# Editing a minibinder against an Anaerolineae acyltransferase

A phenylalanine stood on a loop just beyond the N-terminal helix of the target, an acyltransferase from Anaerolineae. It belonged to a site that mixed hydrophobic side chains with arginines, and a 65-residue helical minibinder was modelled against it. All structures and outcomes described here came from computational prediction, not from measurement.

Target sequence: MNETVLRGLRVLFPRLKRIPIVRIHGRGNRLQYRGAVLLGVVFDIHGDDNEITIAPGAFLRGVRFHLRGSGHRVHIGAGVRISRRAELWLEDEGGELTIGPGTTIVSAHLAVTEPGSRLVIGPDCMLATDIEIRTGDSHAIFDAQTGERLNPAADVVLEEHVWVGARAIILKGCRIGKGSVVAAGAVVTQSCPPQSIVAGNPARVIRQGIVWTRHRQAKIDHG

Starting binder: MKEFTREELKEILSKQYPGVLEDEETRKLFEEHFDEILAFVNRTLGDDLIDENIADVIGWFLLNL

The predicted pose of the binder on its target:
Amino acid sequence: MNETVLRGLRVLFPRLKRIPIVRIHGRGNRLQYRGAVLLGVVFDIHGDDNEITIAPGAFLRGVRFHLRGSGHRVHIGAGVRISRRAELWLEDEGGELTIGPGTTIVSAHLAVTEPGSRLVIGPDCMLATDIEIRTGDSHAIFDAQTGERLNPAADVVLEEHVWVGARAIILKGCRIGKGSVVAAGAVVTQSCPPQSIVAGNPARVIRQGIVWTRHRQAKIDHG
Amino acid sequence: MKEFTREELKEILSKQYPGVLEDEETRKLFEEHFDEILAFVNRTLGDDLIDENIADVIGWFLLNL
Repeated sequence: MNETVLRGLRVLFPRLKRIPIVRIHGRGNRLQYRGAVLLGVVFDIHGDDNEITIAPGAFLRGVRFHLRGSGHRVHIGAGVRISRRAELWLEDEGGELTIGPGTTIVSAHLAVTEPGSRLVIGPDCMLATDIEIRTGDSHAIFDAQTGERLNPAADVVLEEHVWVGARAIILKGCRIGKGSVVAAGAVVTQSCPPQSIVAGNPARVIRQGIVWTRHRQAKIDHG
Repeated sequence: MKEFTREELKEILSKQYPGVLEDEETRKLFEEHFDEILAFVNRTLGDDLIDENIADVIGWFLLNL
């Protein structure tokens, strides 16, 4: 495309934020997003040796990568789609945030805090609106008598094919088993087995042995 | 995969970016690359076809030709 035509097109798309904002302070940081469609994306990194990798075929709208500290790894898998907005928030040292291939998110706040903690979202998950997932509480709670820290960070894992309903909150230390559903508005403080529905605050398993599908008004395909 | 007609994609694009298809060069590129645009929209957005995202993915495609 010649330069005159390209300049004309840019004027006709005045709200299209196709070039990410990159704000990096520190050494050894690496961004890789070749082949992804980024719209309104911000990379905001303060620290060293952080890595953000976004695989080809990903679509990210309104995503802010907020990294503070060093040695963090963020991986966005192939075909991941974030359709409205997200904040990917990593603090301290050596955290990991992984979103597996084909996972879709309407909007979420995903937080990885305290050294070495991990948030892993498996492949083919479906996250609705206003999801919150965190590996830690950001502030310490101590036993008044012993001084023992009561709320250390702990990893969060959503296994493959997990559906998370609108406004659900998934807290530190939870593994959500393959094929499970986290009901809308649930506050998950405990792990659940595969193929479960968890609901409520605090969330409990209310049904097991389920399957779900992205197809609207579908029947189960036993292929 | 959604099989959008030209008219449907034009409506979505024009609603988001009024006047964009009144520009002759832009309209020419859209018509010339329609099949590629449609494939790209479906590949990029999958089943999550929000009109604002469709329009912006079309704009992204055109600006990256």

That phenylalanine, Phe13, was surrounded by binder Leu13, Tyr17, Val20, Leu62 and Leu63. The binder's second and third helices also lay against target strands bearing Val37, Phe59 and Arg61. This starting design served as the first running best.

## Trial 1: D56V

Binder Asp56, in helix 3, touched target Leu16 and formed a salt bridge with target Arg61. With valine there, the design underperformed the running best in silico by a wide margin. No reliable pose emerged, probably because valine could neither pair with the arginine's charge nor accept its hydrogen bonds.

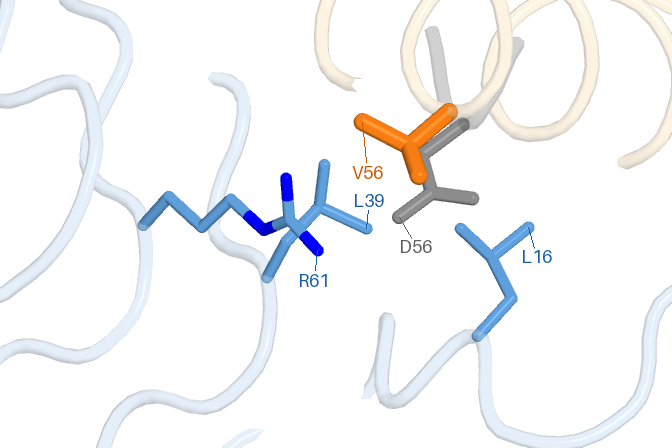
D56V near target Leu16, Leu39 and Arg61, with the old side chain gray, the new one orange and target residues blue. Throughout, dashed lines are the polar contacts of just the one model drawn; a bond that most other predictions lack is treated as absent in the text.

## Trial 2: E25I and W60Y

Binder Glu25, in helix 2, rested on target Val5, while Trp60, in helix 3, lay against target Arg18 and Val37. The pair outperformed the running best in silico, and both edits were carried forward. Ile25 and Tyr60 kept the same partners, although binder Phe40 left target Val37. Isoleucine may have suited the nonpolar valine better, or tyrosine may have fitted more easily, but neither edit could be credited alone.

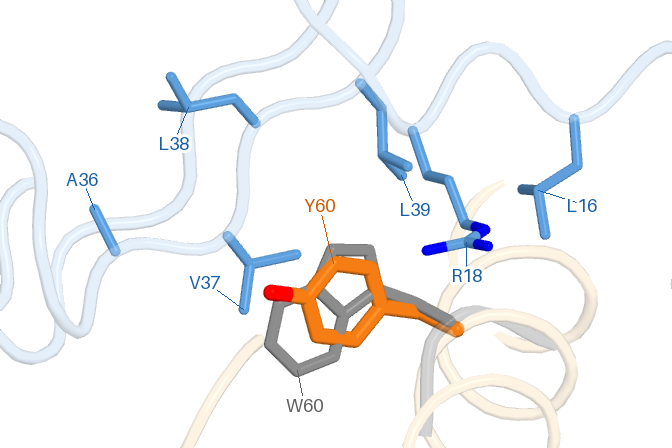
W60Y among target Leu16, Arg18, Val37 and Leu39.

## Trial 3: L63D

Leu63, late in binder helix 3, contacted target Leu9, Arg10, Phe13 and Arg18. Aspartate in its place underperformed in silico. It touched target Val11, Leu12, Phe13 and Arg18 and hydrogen-bonded to the backbone of Leu12 and Phe13, while binder Tyr17 lost target Pro14 and binder Asp23 lost target Leu12. The new bonds apparently did not repay the lost packing.

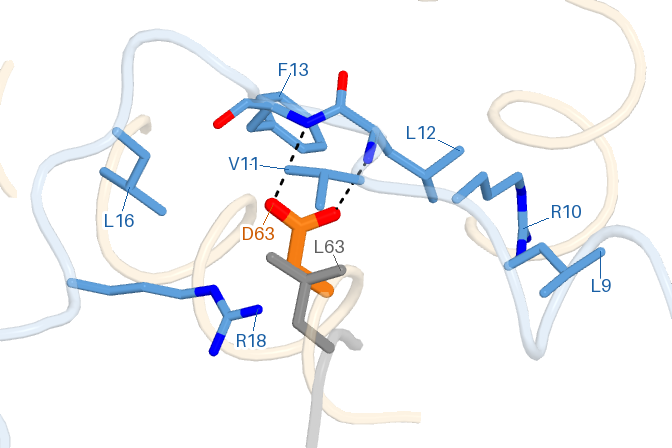
L63D beside target Leu9, Arg10, Leu12, Phe13 and Arg18.

## Trial 4: T44F

Binder Thr44, in helix 2, touched target Val37 and Phe59, and its backbone hydrogen-bonded to target Arg81. In silico, T44F outperformed the running best and was carried forward. Phe44 kept those contacts and added target Ala36, Gly57 and Ala58, and binder Phe40 regained Val37. The ring's broader coverage likely outweighed losses elsewhere: hydrogen bonds from binder Arg43 and Asp48 to target Arg81 and Ser83, respectively, and binder Leu63's contact with target Phe13.

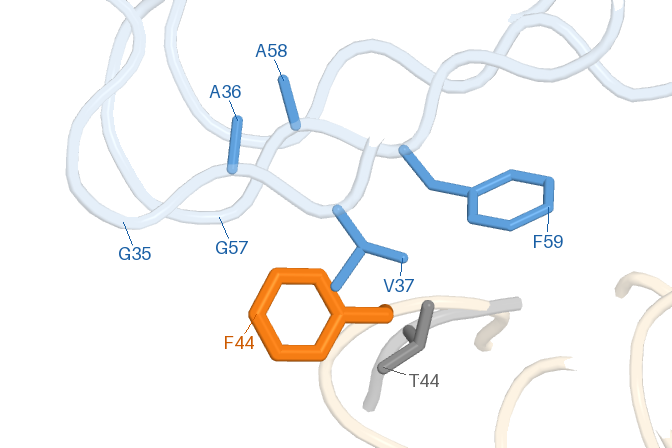
T44F against target Ala36, Val37, Gly57, Ala58 and Phe59.

## Trial 5: N53Y

From binder helix 3, Asn53 touched target Phe59 and hydrogen-bonded to target Arg61 and the Ser83 backbone. The tyrosine variant underperformed heavily in silico. Tyr53 leaned on Arg61 and Ser83 and still bonded to that backbone, but lost Phe59 and the hydrogen bond to Arg61. A bulky ring seemed a poor substitute for a compact amide at this polar junction.

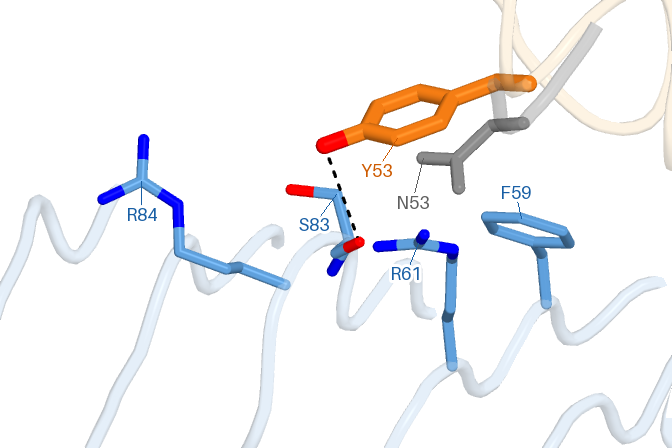
N53Y with target Phe59, Arg61, Ser83 and Arg84.

## Trial 6: T26M

Binder Thr26, in helix 2, sat against target Leu9. Methionine roughly matched the running best in silico and was not kept. It extended to target Leu12 and Phe13. Among other shifts, binder Leu63 regained Phe13 while binder Leu13 and Leu62 lost it, suggesting that packing was mostly redistributed.

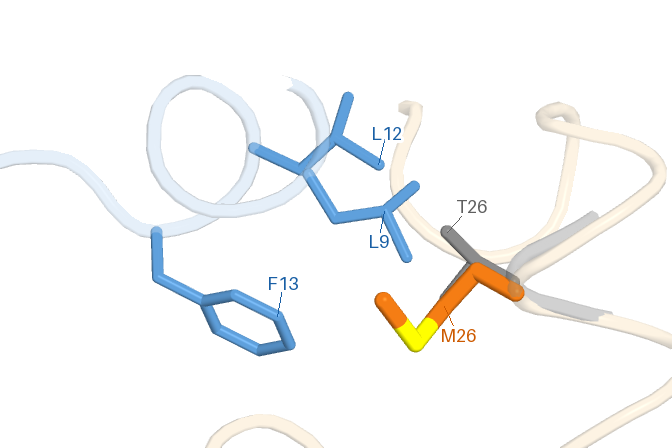
T26M near target Leu9, Leu12 and Phe13.

## Trial 7: Q16L and N42D

Binder Gln16, in helix 1, hydrogen-bonded through its backbone to target Arg15, and Asn42, in helix 2, only grazed target Arg81. The edits made little difference in silico and were dropped. Both contacts persisted, and binder Arg43 regained its backbone bond to Arg81. Plausibly, neither interaction depended much on the side chain.

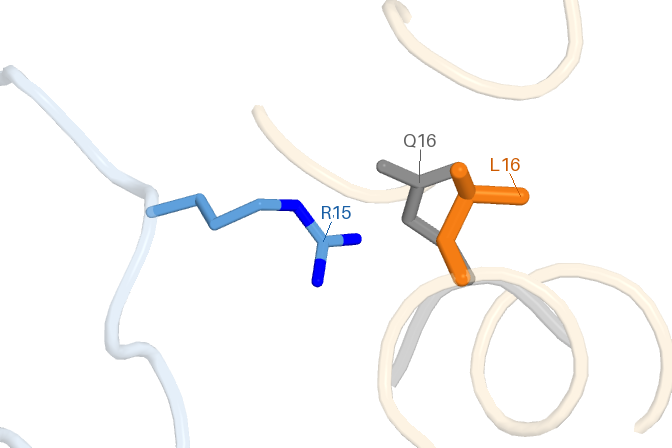
Q16L beside target Arg15.

## Trial 8: L13N and L65V

Leu13, in binder helix 1, rested on target Phe13, and the binder's terminal Leu65 touched target Met1. Together these edits greatly underperformed in silico. Val65 still reached Met1, whereas Asn13 hardly met Phe13. Loss of hydrophobic cover for the ring was a likely cause, though the edits were not separated.

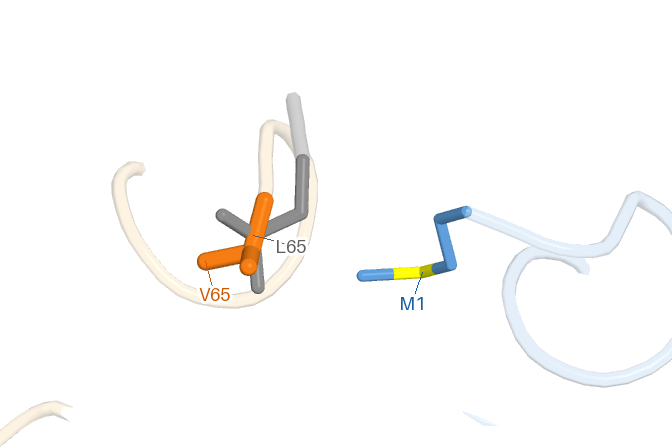
L65V next to target Met1.

## Trial 9: N53D and G59I

In binder helix 3, Asn53 engaged target Phe59, Arg61 and Ser83, while Gly59 lay at the edge of contact with target Phe13 and Leu16. This variant underperformed severely in silico and could not be placed with confidence. Aspartate might have seemed a natural partner for Arg61, but it lacked the amide's hydrogen-bond donor, and isoleucine added bulk where there had been no side chain. Either could have been responsible.

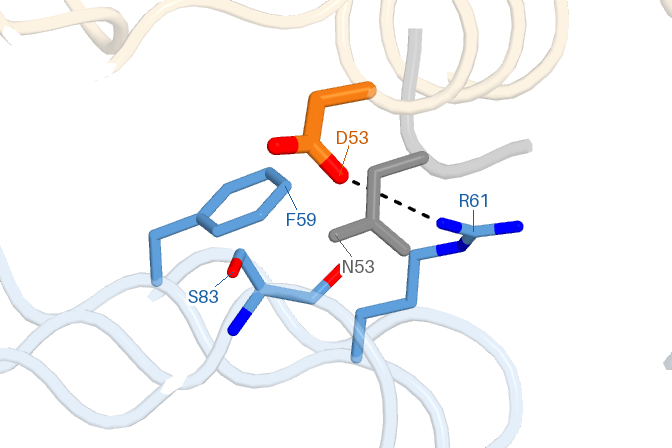
N53D with target Phe59, Arg61 and Ser83.

## Trial 10: D47Q

Asp47, in the loop between binder helices 2 and 3, only brushed target Arg81. Glutamine there left the design underperforming sharply in silico, without a dependable pose. So marginal a contact did not explain the result.

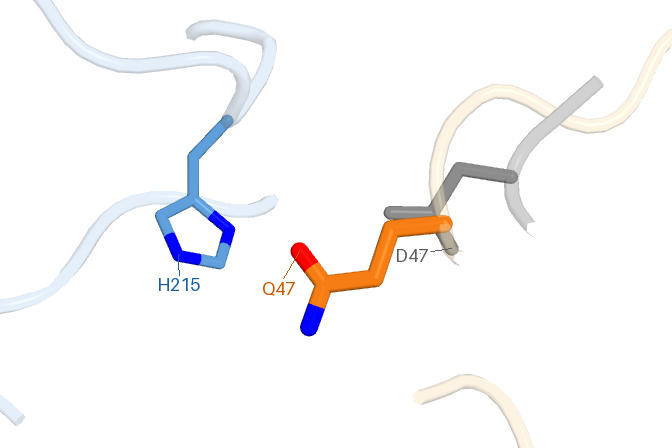
D47Q shown with target His215.

## Trial 11: Y17T and F44V

The binder's loop residue Tyr17 covered target Phe13 and Pro14, and its Phe44 spanned the patch around target Val37 and Phe59. In silico, the double edit underperformed by a large margin. Thr17 lost Pro14, Val44 lost target Ala36, Gly57 and Ala58, and binder Gln16 no longer bonded to target Arg15. Shrinking both aromatic residues probably removed too much packing.

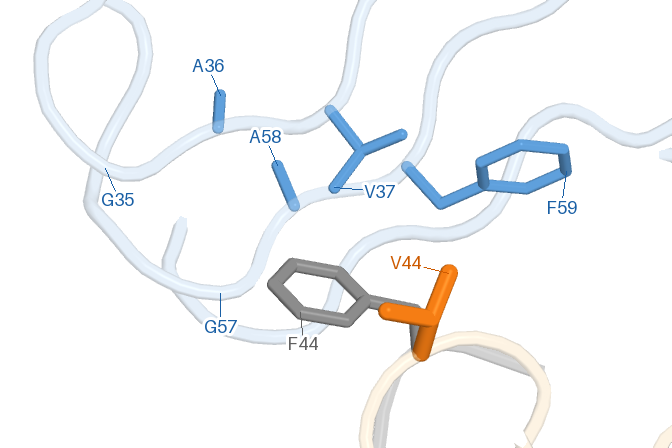
F44V against target Ala36, Val37, Gly57, Ala58 and Phe59.

## Trial 12: G59F

Binder Gly59 made only glancing contact with target Phe13 and Leu16. Phenylalanine at this position greatly underperformed in silico, and no trustworthy complex resulted. The helix likely approached the target too closely to admit a large side chain, a reading that also fitted the earlier variant containing G59I.

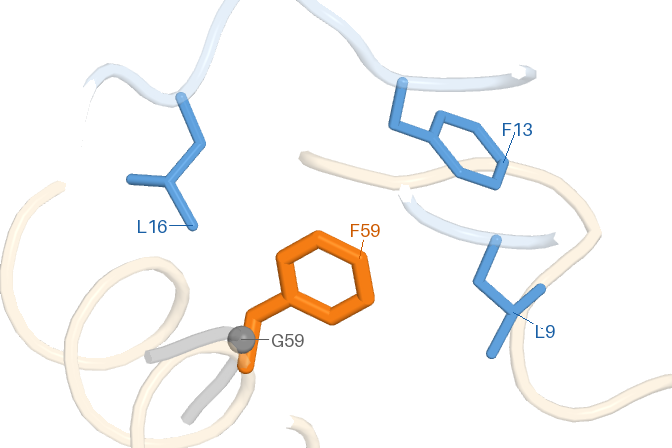
G59F near target Leu9, Phe13 and Leu16.

## Trial 13: F44W and E52Q

Binder Phe44 lay over target Val37, Phe59 and their neighbours, and Glu52, in helix 3, formed a salt bridge with target Arg61. The combination underperformed heavily in silico, leaving the pose uncertain. Tryptophan may have been too large for the patch, or neutral glutamine may have weakened the pairing with Arg61.

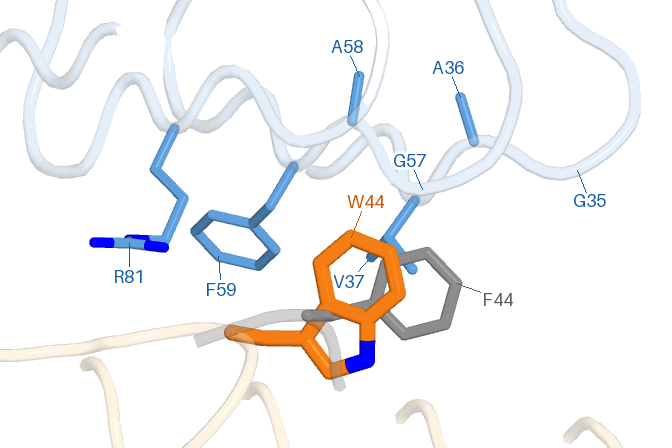
F44W among target Ala36, Val37, Gly57, Phe59 and Arg81.

## Trial 14: I50M and L63K

Binder Ile50, in a loop, skimmed target Ser83 and Arg84, while binder Leu63 contacted target Leu9, Arg10 and Arg18. The variant performed about level with the running best in silico and was not adopted. Met50 settled against Arg84. Lys63 kept leucine's partners, added target Phe13 and Leu16, and hydrogen-bonded to the Leu9 backbone. Its long aliphatic stem perhaps stood in for leucine as the short aspartate could not.

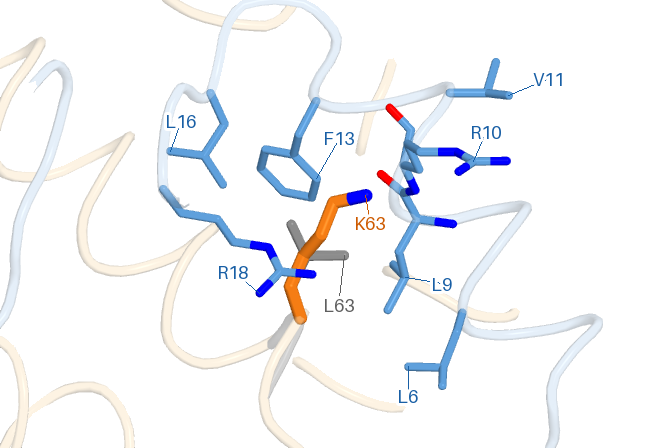
L63K beside target Leu9, Arg10, Phe13, Leu16 and Arg18.

## Trial 15: N53F and L65F

Binder Asn53 hydrogen-bonded to target Arg61 and Ser83, and binder Leu65 touched target Met1. With phenylalanine at both positions, the design underperformed severely in silico. No convincing pose was found. The ring at 53 could not make the amide's hydrogen bonds, a plausible cause given N53Y, although L65F may have contributed.

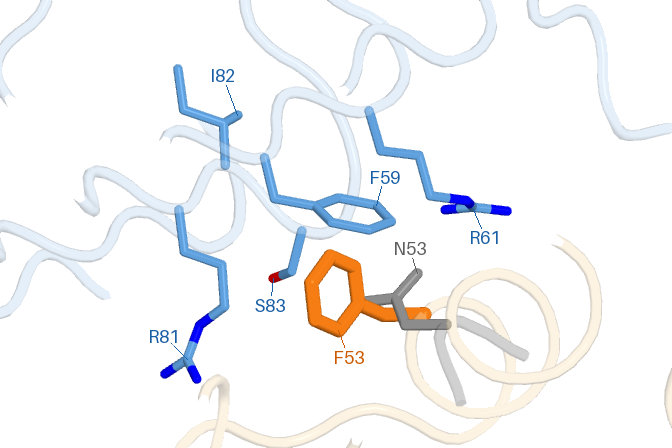
N53F with target Phe59, Arg61, Arg81 and Ser83.

## Trial 16: D56S

Binder Asp56 paired with target Arg61 and lay against target Leu16. Serine underperformed the running best in silico. It hydrogen-bonded to Arg61, but the salt bridge and the Leu16 contact disappeared, as did binder Gln16's bond to target Arg15. The setback was milder than with valine, suggesting that a neutral polar group could partly replace the carboxylate.

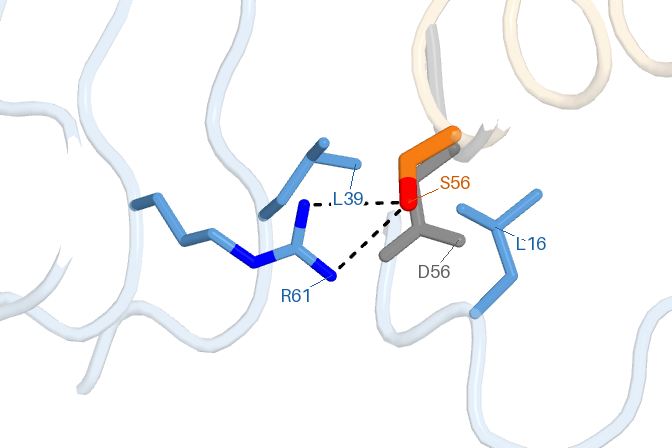
D56S near target Leu16, Leu39 and Arg61.

## Trial 17: R43V and Y60E

Arg43, in binder helix 2, scarcely reached target Gly57 and Arg81, whereas binder Tyr60 rested on target Arg18 and Val37. In silico, this pair underperformed by far and gave no reliable pose. Glutamate offered charge for Arg18 but removed the ring that covered Val37, which may have been costly. Valine's low helix propensity could also have mattered.

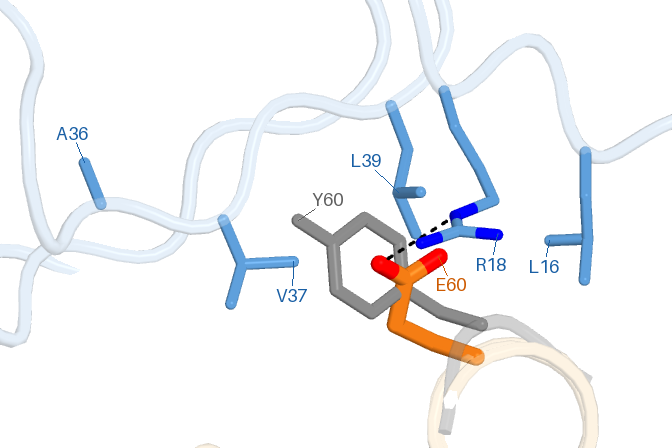
Y60E among target Leu16, Arg18, Val37 and Leu39.

## Trial 18: F44V and Y60W

Binder Phe44 covered target Ala36, Val37 and Gly57 through Phe59, and binder Tyr60 touched target Arg18 and Val37. The edited design underperformed in silico. Trp60 kept tyrosine's partners, but Val44 retained only Val37 and Phe59 and lost the backbone bond to target Arg81. Reduced coverage at 44 was again a likely reason, though the return to tryptophan was not isolated.

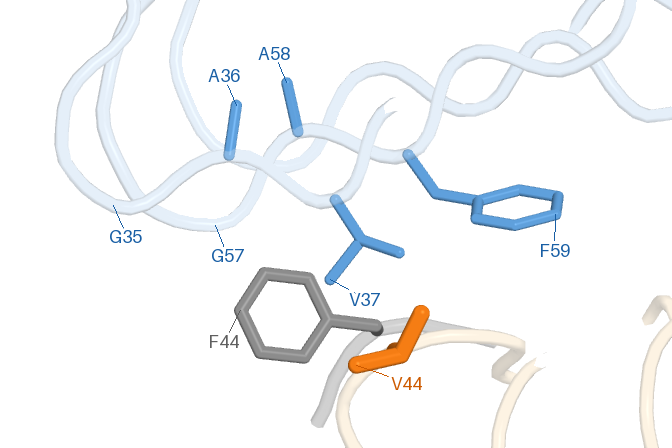
F44V beside target Gly35, Ala36, Val37, Gly57, Ala58 and Phe59.

## The design with E25I, T44F and W60Y

The overall best came from trial 4. It outperformed the starting design in silico, and its interface was predicted with confidence.

Final binder: MKEFTREELKEILSKQYPGVLEDEITRKLFEEHFDEILAFVNRFLGDDLIDENIADVIGYFLLNL

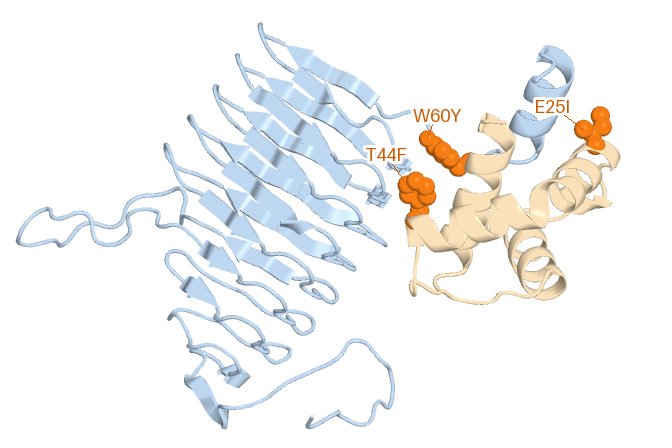
The whole final complex, with the target pale blue, the binder pale orange and the side chains changed by E25I, T44F and W60Y as orange spheres.

## What this target wanted from a binder

The predictions favored broad hydrophobic cover around target Val37 and Phe59. Phenylalanine at binder position 44 was the only gain traced to a single edit, and binder Phe40, Leu45, Val57 and an aromatic residue at 60 shared that surface. Tyr60 and Ile25 were supported only as a pair.

Around target Arg61, they favored a compact polar set on the binder: aspartate at 56, asparagine at 53 and, less certainly, glutamate at 52. Near target Leu9 and Phe13, they favored nonpolar packing from binder Leu13 and Tyr17, glycine at 59, and a side chain with aliphatic reach at 63.

The single changes to avoid for predicted binding were removing the charge at 56, placing a ring at 53 or 59, putting aspartate at 63 and, for unclear reasons, glutamine at 47. Variants that shrank the aromatics at 17 and 44, or removed the ring at 60, also fared poorly, though always with a second edit present.